Interviewer: The target is the protein Smg homolog from a Chlorobiota bacterium.

Target sequence: MFMYERIIKIIAEFLQHMQISGQPSGDKLQELERRGFTVVEISTALSWIAERIEAGNLIIRSQTSETSFKHRILNDIEKEVFSPEAWGLLVQYQELGILKQEHIEQIIDRGTLMNLYQADIHALSLLIIAIMFHQPESNHSMYRLLLQADERIH

Starting minibinder: SIKETGEFVLELILKVLDKLIKSGGESNDEYKELRKIVEEILEKDDDDEKMYEKMKKIRDKVNELFEKNKDTDDAKDLVKMLRFLRYFFVINN

Backbone model:
């Protein structure tokens, strides 16, 4: 599992936990450590969450089963692009606020253009990372620094 | 809750402090003192208001340590602690 995929997983797990149970606990930290997640990866995930909340681009709801979101329906051609598991994760990321509807459309368009077939989440990881860490006003240097300086962030 | 978030952040800070103490820099005695304070906070069953005030004091102390050590090898680890504290204050604002 690449470092960036691990950070996305931490972000998703924290946001999901916050919606259901509130803030993570020390037990969650021990669980992450047993799974091999590093303090650097956790630090990066928490920084991402904090930056989005401060910018008003992420709102954490304390709620359980959510069905209020309008999910994108794939046509027959688009269904061939994504594995069911990858699509399910993209929908989950949208529900968590990690991805916006426009990001979902970008991923579908890029997957179709690349002629992907039953792409898993690993095949989509670079697109997802670019979206998550790229802001219109944000400097691409932050994104580049994250990708280039992962050893130093460790 | 504020208490739960504080405990989670403080446990992360302890892990970074353990690394700093093992490295043995110029501020090692201050890192050991901070570690003891964090452990005491984690042992005490404070309410959310008391936790929030204690986290402000921890942030002030970590900022002080960062300014003293910003030109040393300790700086990266102190930044990680400041990032954890930022998360705490952002999420509970």

All structures and effects on binding here come from computation, not measurement.

What does the binder change K15I+F84Y do?

Designer: It is predicted to weaken binding greatly. In the parent, K15 on helix 1 lies against target L29 and forms a salt bridge with target E33, while F84 on helix 4 meets target V39, S43 and L46. The mutant cannot be placed reliably. Losing the charge or adding a hydroxyl could each be responsible, and the starting design remains the parent.

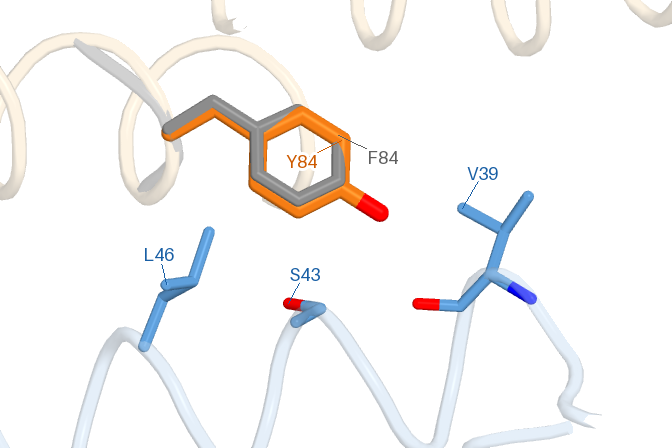
F84Y is overlaid on the parent's pose, with the old side chain gray, the new one orange, and target V39, S43 and L46 blue. The close-ups each come from a single predicted structure, whose polar contacts are dashed; only those that persist from model to model count as bonds in the text.

Interviewer: What about R86A?

Designer: Predicted affinity is far lower. R86, on helix 4, forms salt bridges with target E51 and E54, and without it no convincing complex emerges. This parent seems to depend on that charge pairing, which alanine cannot supply.

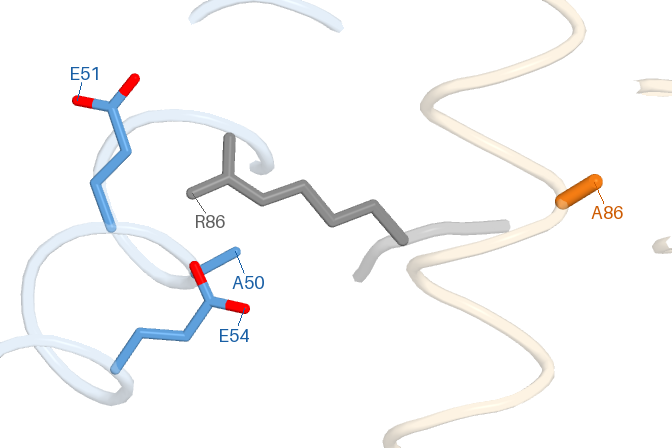
R86A is overlaid on the parent's pose beside target A50, E51 and E54.

Interviewer: How does E11Q+S23A+D47T+K76E fare?

Designer: Predicted binding is about the same. Binder position 11 grazes target G26 and L29 with either side chain, positions 23 and 47 make no lasting contact, and position 76 loses only a faint touch on target R152. Binder R86 gains contact with target A50, but these peripheral changes are not kept.

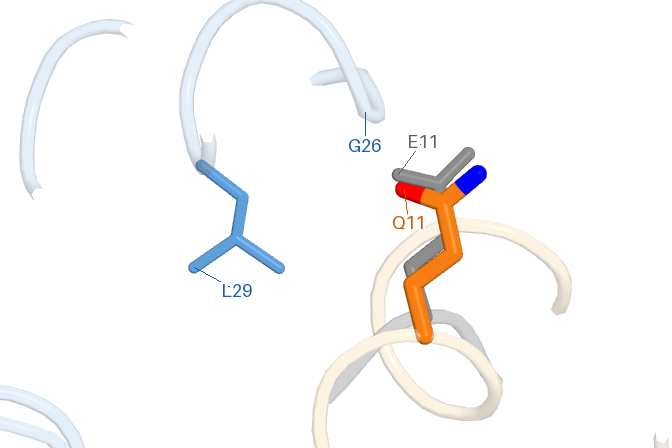
E11Q is shown with target G26 and L29.

Interviewer: And Y87F?

Designer: The predicted effect is negative. Y87, on helix 4, rests against target M18 and L46 and hydrogen bonds to target Q23. Phenylalanine keeps both nonpolar contacts and adds target I49, but lacks the hydroxyl for that bond. Binder T5 and I91 also lose their packing against Q23, suggesting that the hydroxyl helps organize this corner.

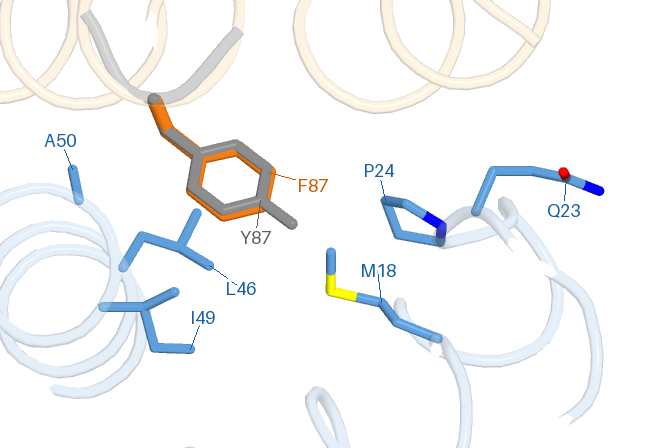
Y87F appears among target M18, Q23, L46 and I49.

Interviewer: What happens with I91T?

Designer: Predicted affinity hardly moves, so the parent stays. Near the end of helix 4, I91 contacts target M18 and Q23, whereas T91 makes a backbone hydrogen bond to Q23. A large hydrophobic side chain appears dispensable here.

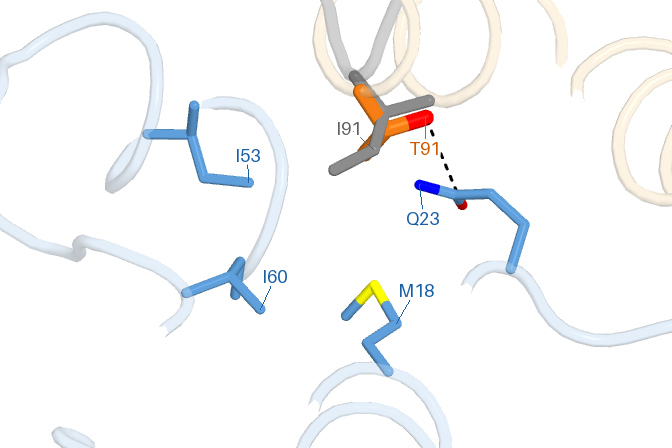
I91T is shown with target M18, Q23, I53 and I60.

Interviewer: What does F8H+L12I+K76R+F84K do?

Designer: It sharply weakens predicted binding and leaves the pose uncertain. On helix 1, the parent's F8 nestles among target F14, P24, S25 and L29, and its L12 meets target L29 and I42. Histidine brings polarity to that largely nonpolar patch, and lysine at 84 puts a charge where phenylalanine meets target V39 and L46. Either might be costly, but no change is isolated.

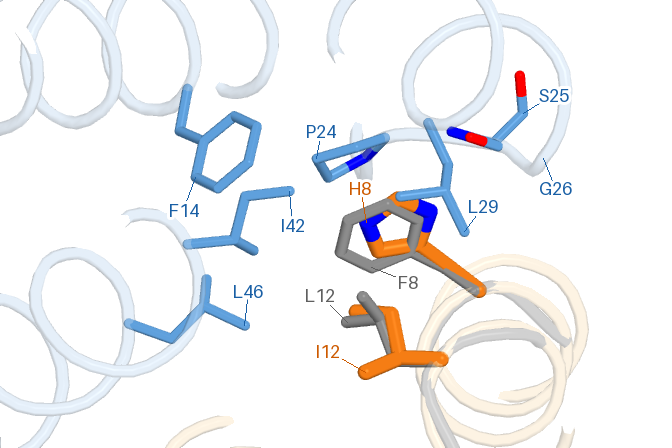
F8H and L12I are overlaid on the parent's pose near target F14, P24, L29 and I42.

Interviewer: And F8I alone?

Designer: The predicted effect is strongly negative, with no dependable placement of the binder. Isoleucine is hydrophobic too, but it is smaller and branched, and probably cannot span target F14, P24 and L29 as the flat ring does.

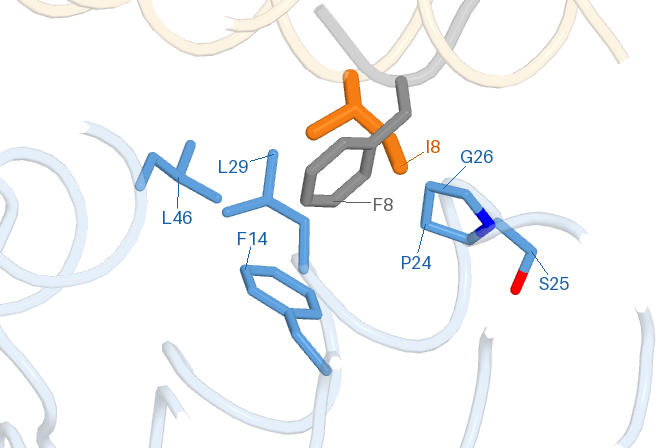
F8I is shown with target F14, P24, S25 and L29.

Interviewer: How about E4M+K15E+V90F+I91V?

Designer: Predicted affinity is much lower, and the mutant's contacts are unresolved. Binder K15 pairs with target E33, so glutamate there may be repelled. V90, on helix 4, sits against target A50, I53 and E54, where phenylalanine may be too bulky. Neither idea can be separated from the changes at binder E4, which skims target Q23 and P24, or at binder I91.

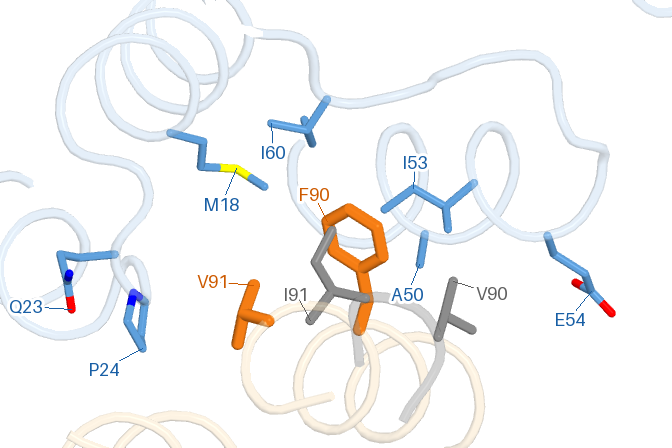
V90F and I91V appear with target M18, Q23, A50, I53 and E54.

Interviewer: What comes of F8Y?

Designer: Binding is predicted to be far weaker, and no trustworthy pose is found. Tyrosine keeps the ring and adds only a hydroxyl, so the pocket around target F14 and L29 may lack room or a polar partner for it.

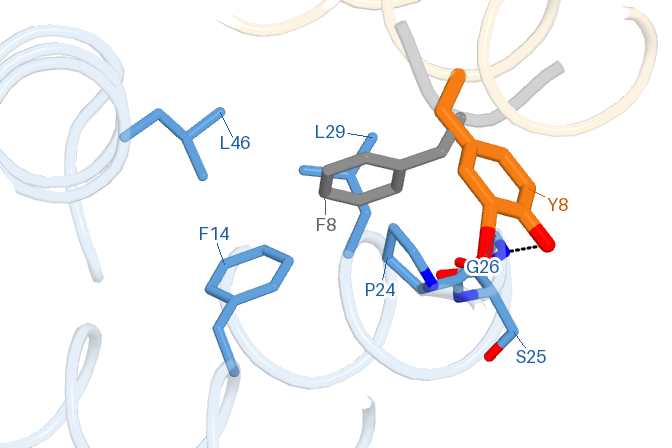
F8Y is shown with target F14, P24, L29 and L46.

Interviewer: And E4V+Y87S?

Designer: Predicted affinity drops steeply, with no clear binding arrangement. Serine has a hydroxyl, but is presumably too short to replace tyrosine against target M18, Q23 and L46. The change at binder position 4, on the rim, could also contribute.

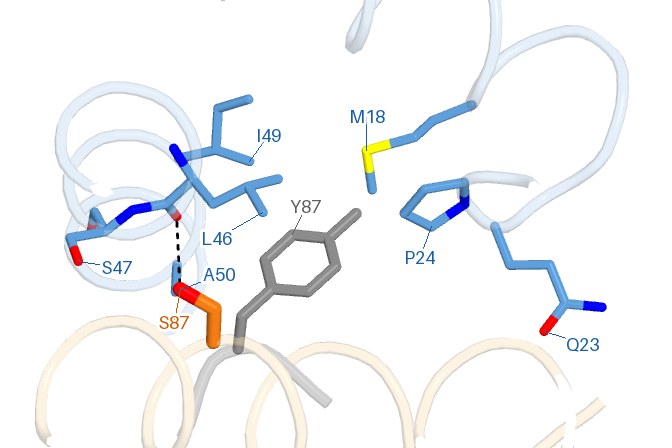
Y87S appears among target M18, Q23, L46 and I49.

Interviewer: What about Y87V by itself?

Designer: That too is predicted to weaken binding greatly, and the complex is uncertain. Valine removes both the hydroxyl and the ring. Since phenylalanine costs less, the ring's reach toward target M18 and L46 probably matters in its own right.

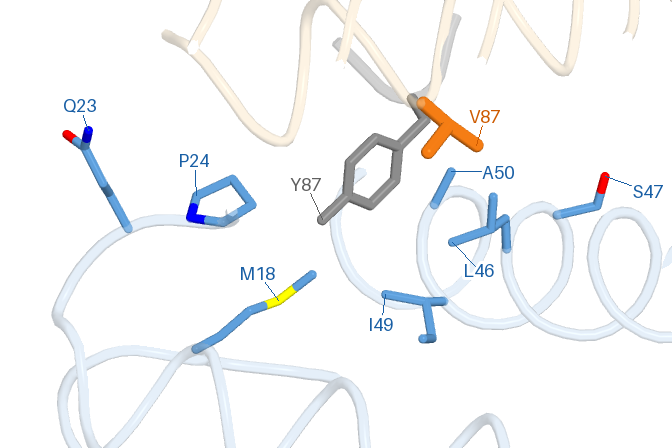
Y87V is shown with target M18, Q23, L46 and A50.

Interviewer: How does K76Y do?

Designer: The predicted effect is neutral, and the change is not kept. K76, on helix 4, only brushes target R152, and tyrosine finds no stable partner, so little seems at stake.

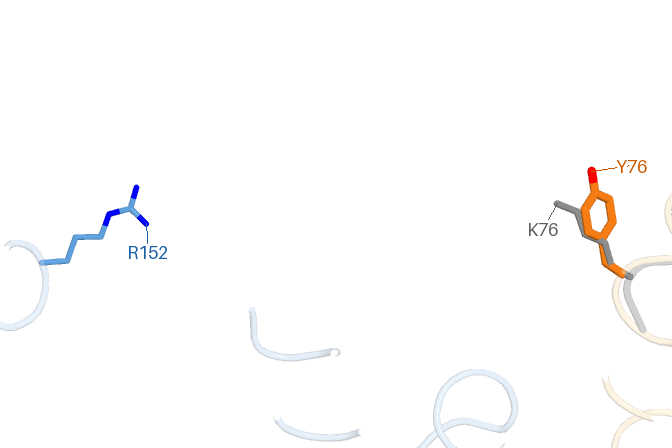
K76Y is shown with target R152.

Interviewer: What does I41T+N63L+K80A+Y87F do?

Designer: It is predicted to strengthen binding, and this mutant becomes the parent. The pose shifts. Binder position 80 gives up a hydrogen bond to the backbone of target H154 and now lightly touches target V39 and S43. F87 lies against target F14 and L46, without tyrosine's contacts to target M18 and Q23. Binder E4, V16 and R83 gain contacts with target Q23, V39 and S43, respectively, while binder T5 and I91 lose Q23 and L12 loosens against target I42.

Positions 41 and 63, on binder helices 2 and 3, have no persistent target contact. Since Y87F alone lowers predicted affinity, its companions presumably alter its setting, but none can take individual credit.

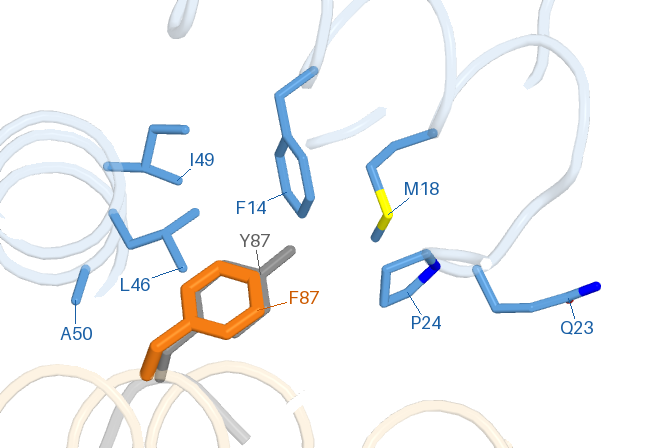
Y87F appears with target F14, M18, Q23 and L46.

Interviewer: And R83K+F84A?

Designer: Predicted affinity is higher, and both changes carry forward. On helix 4, K83 keeps arginine's contacts with target S43 and S47 and adds a hydrogen bond to target T44. A84 surrenders the ring's packing against target V39, I42, S43 and L46, retaining just a trace of contact with L46. Meanwhile binder F8 gains target L46, and binder L12 gains target V39. Removing bulk may let helix 1 settle closer, though the lysine could matter as much.

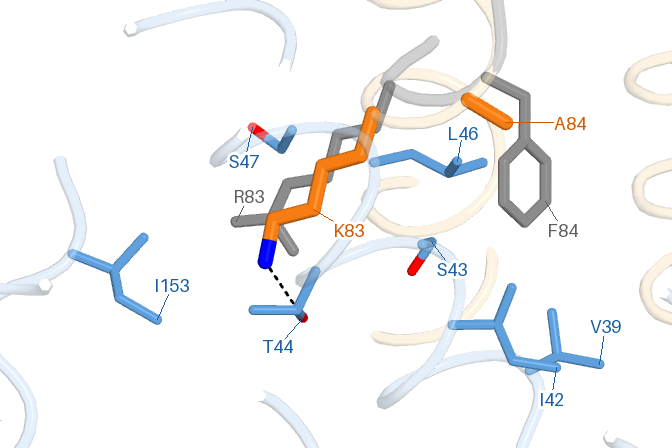
R83K and F84A are shown with target V39, S43, T44, L46 and S47.

Interviewer: What happens with F66Y?

Designer: Predicted binding is essentially unchanged, so the parent stands. Neither ring at this helix 3 position engages the target consistently.

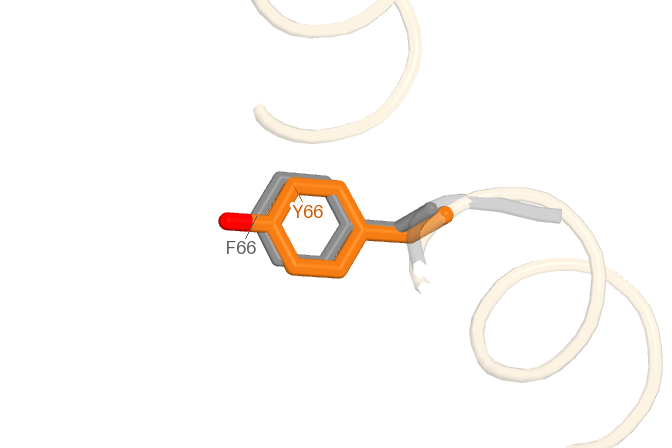
F66Y is shown with no target residue close enough to draw.

Interviewer: How about L12F+D77E+K83F+A84D?

Designer: The predicted effect is large and negative. Binder F12 reaches additional target residues, S43 and L46, and F83 reaches target M142 and L146, but the hydrogen bond to target T44 disappears. Binder F8, R86 and F87 lose target L29, A50 and I49, respectively, and position 77 loses a slight touch on target V40. D84 hydrogen bonds to target S43, yet brings a charge near a hydrophobic surface. That charge or the added bulk may disturb the existing fit.

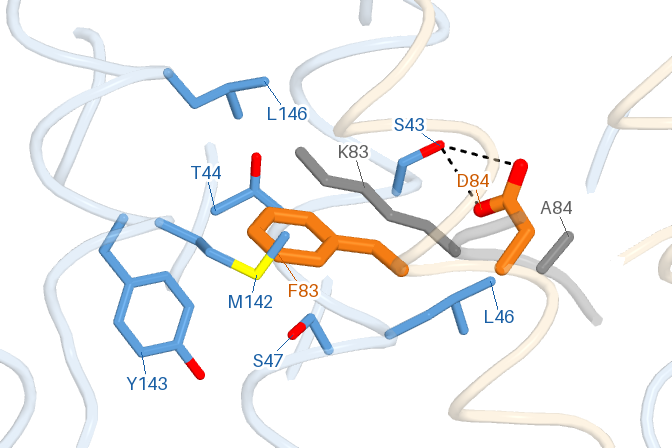
K83F and A84D appear with target S43, T44, L46, M142 and L146.

Interviewer: What does R86A do in the current parent?

Designer: Here it is predicted to strengthen binding, and it is kept. Arginine contacts target A50 and E51 and forms a salt bridge with target E54, whereas alanine sits against target L145 and L146. Binder V90 loses E54, but R59 on helix 3 now lies against target L146, hydrogen bonds to its backbone and pairs with target D150.

The same change is strongly negative in the starting design's prediction. A plausible reading is that the remodelled interface no longer needs the arginine, and a small side chain makes room for the target's C-terminal helix.

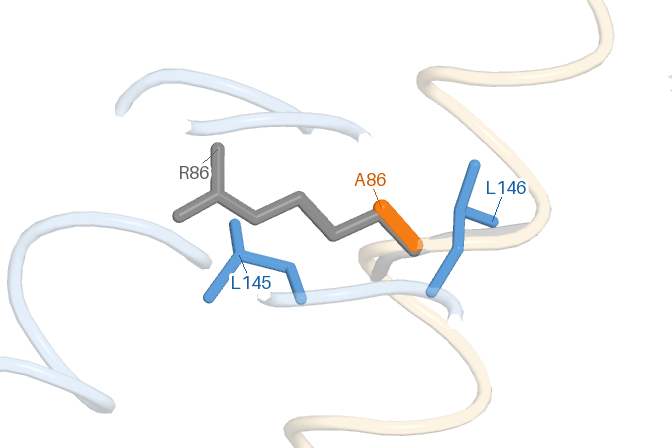
R86A is shown with target L145 and L146, the old binder overlaid on the new pose.

Interviewer: And K15R?

Designer: Predicted affinity stays level, so lysine remains. Arginine preserves both the contact with target L29 and the salt bridge to target E33, suggesting that either long, positive side chain serves.

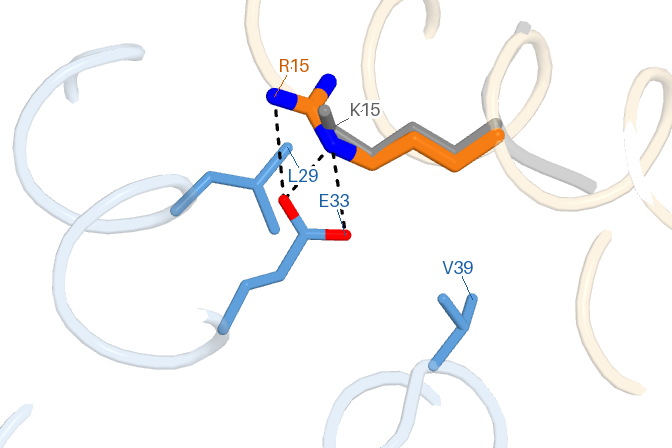
K15R appears with target L29, E33 and V39.

Interviewer: Which design is best overall?

Designer: The one carrying I41T+N63L+K80A+R83K+F84A+R86A+Y87F. Its predicted affinity is far higher than the starting design's, and its interface is modelled with confidence.

Final sequence: SIKETGEFVLELILKVLDKLIKSGGESNDEYKELRKIVEETLEKDDDDEKMYEKMKKIRDKVLELFEKNKDTDDAKDLVAMLKALAFFFVINN

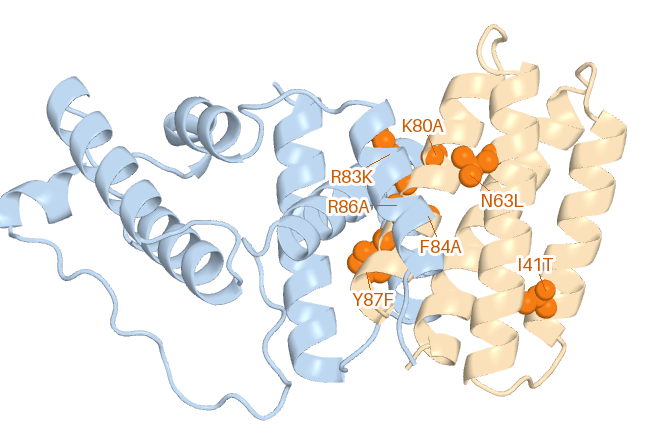
The whole final complex is shown with the target pale blue, the binder pale orange, and side chains that differ from the start as orange spheres.

Interviewer: What does this target want from a binder?

Designer: On helix 1, the predictions favor phenylalanine at 8, against target F14, P24, L29 and L46. Beside it, binder L12 and V16 cover target V39, and lysine or arginine at 15 pairs with target E33.

On helix 4, they favor an aromatic ring at 87 against target L46: tyrosine in the starting pose, with phenylalanine serving in the shifted one. Binder V90 supplies compact nonpolar contact with target A50, I53 and L145. Lysine at 83 and alanine at 84 are favored as a pair, with the lysine reaching target T44 and E137 in the final model.

Position 86 depends on context, with arginine favored at the start and alanine once the other changes are present. In that final arrangement, binder Y52, R59, L63, E67, L82 and F89 also engage the target's C-terminal helix, combining nonpolar packing with hydrogen bonds and a salt bridge to target D150.

The predictions argue against isoleucine or tyrosine at binder position 8 and small side chains at 87. Less certainly, because the evidence comes from combined changes, they disfavor losing the positive charge at 15, placing a charge at 84, or adding bulky rings at 12, 83 and 90.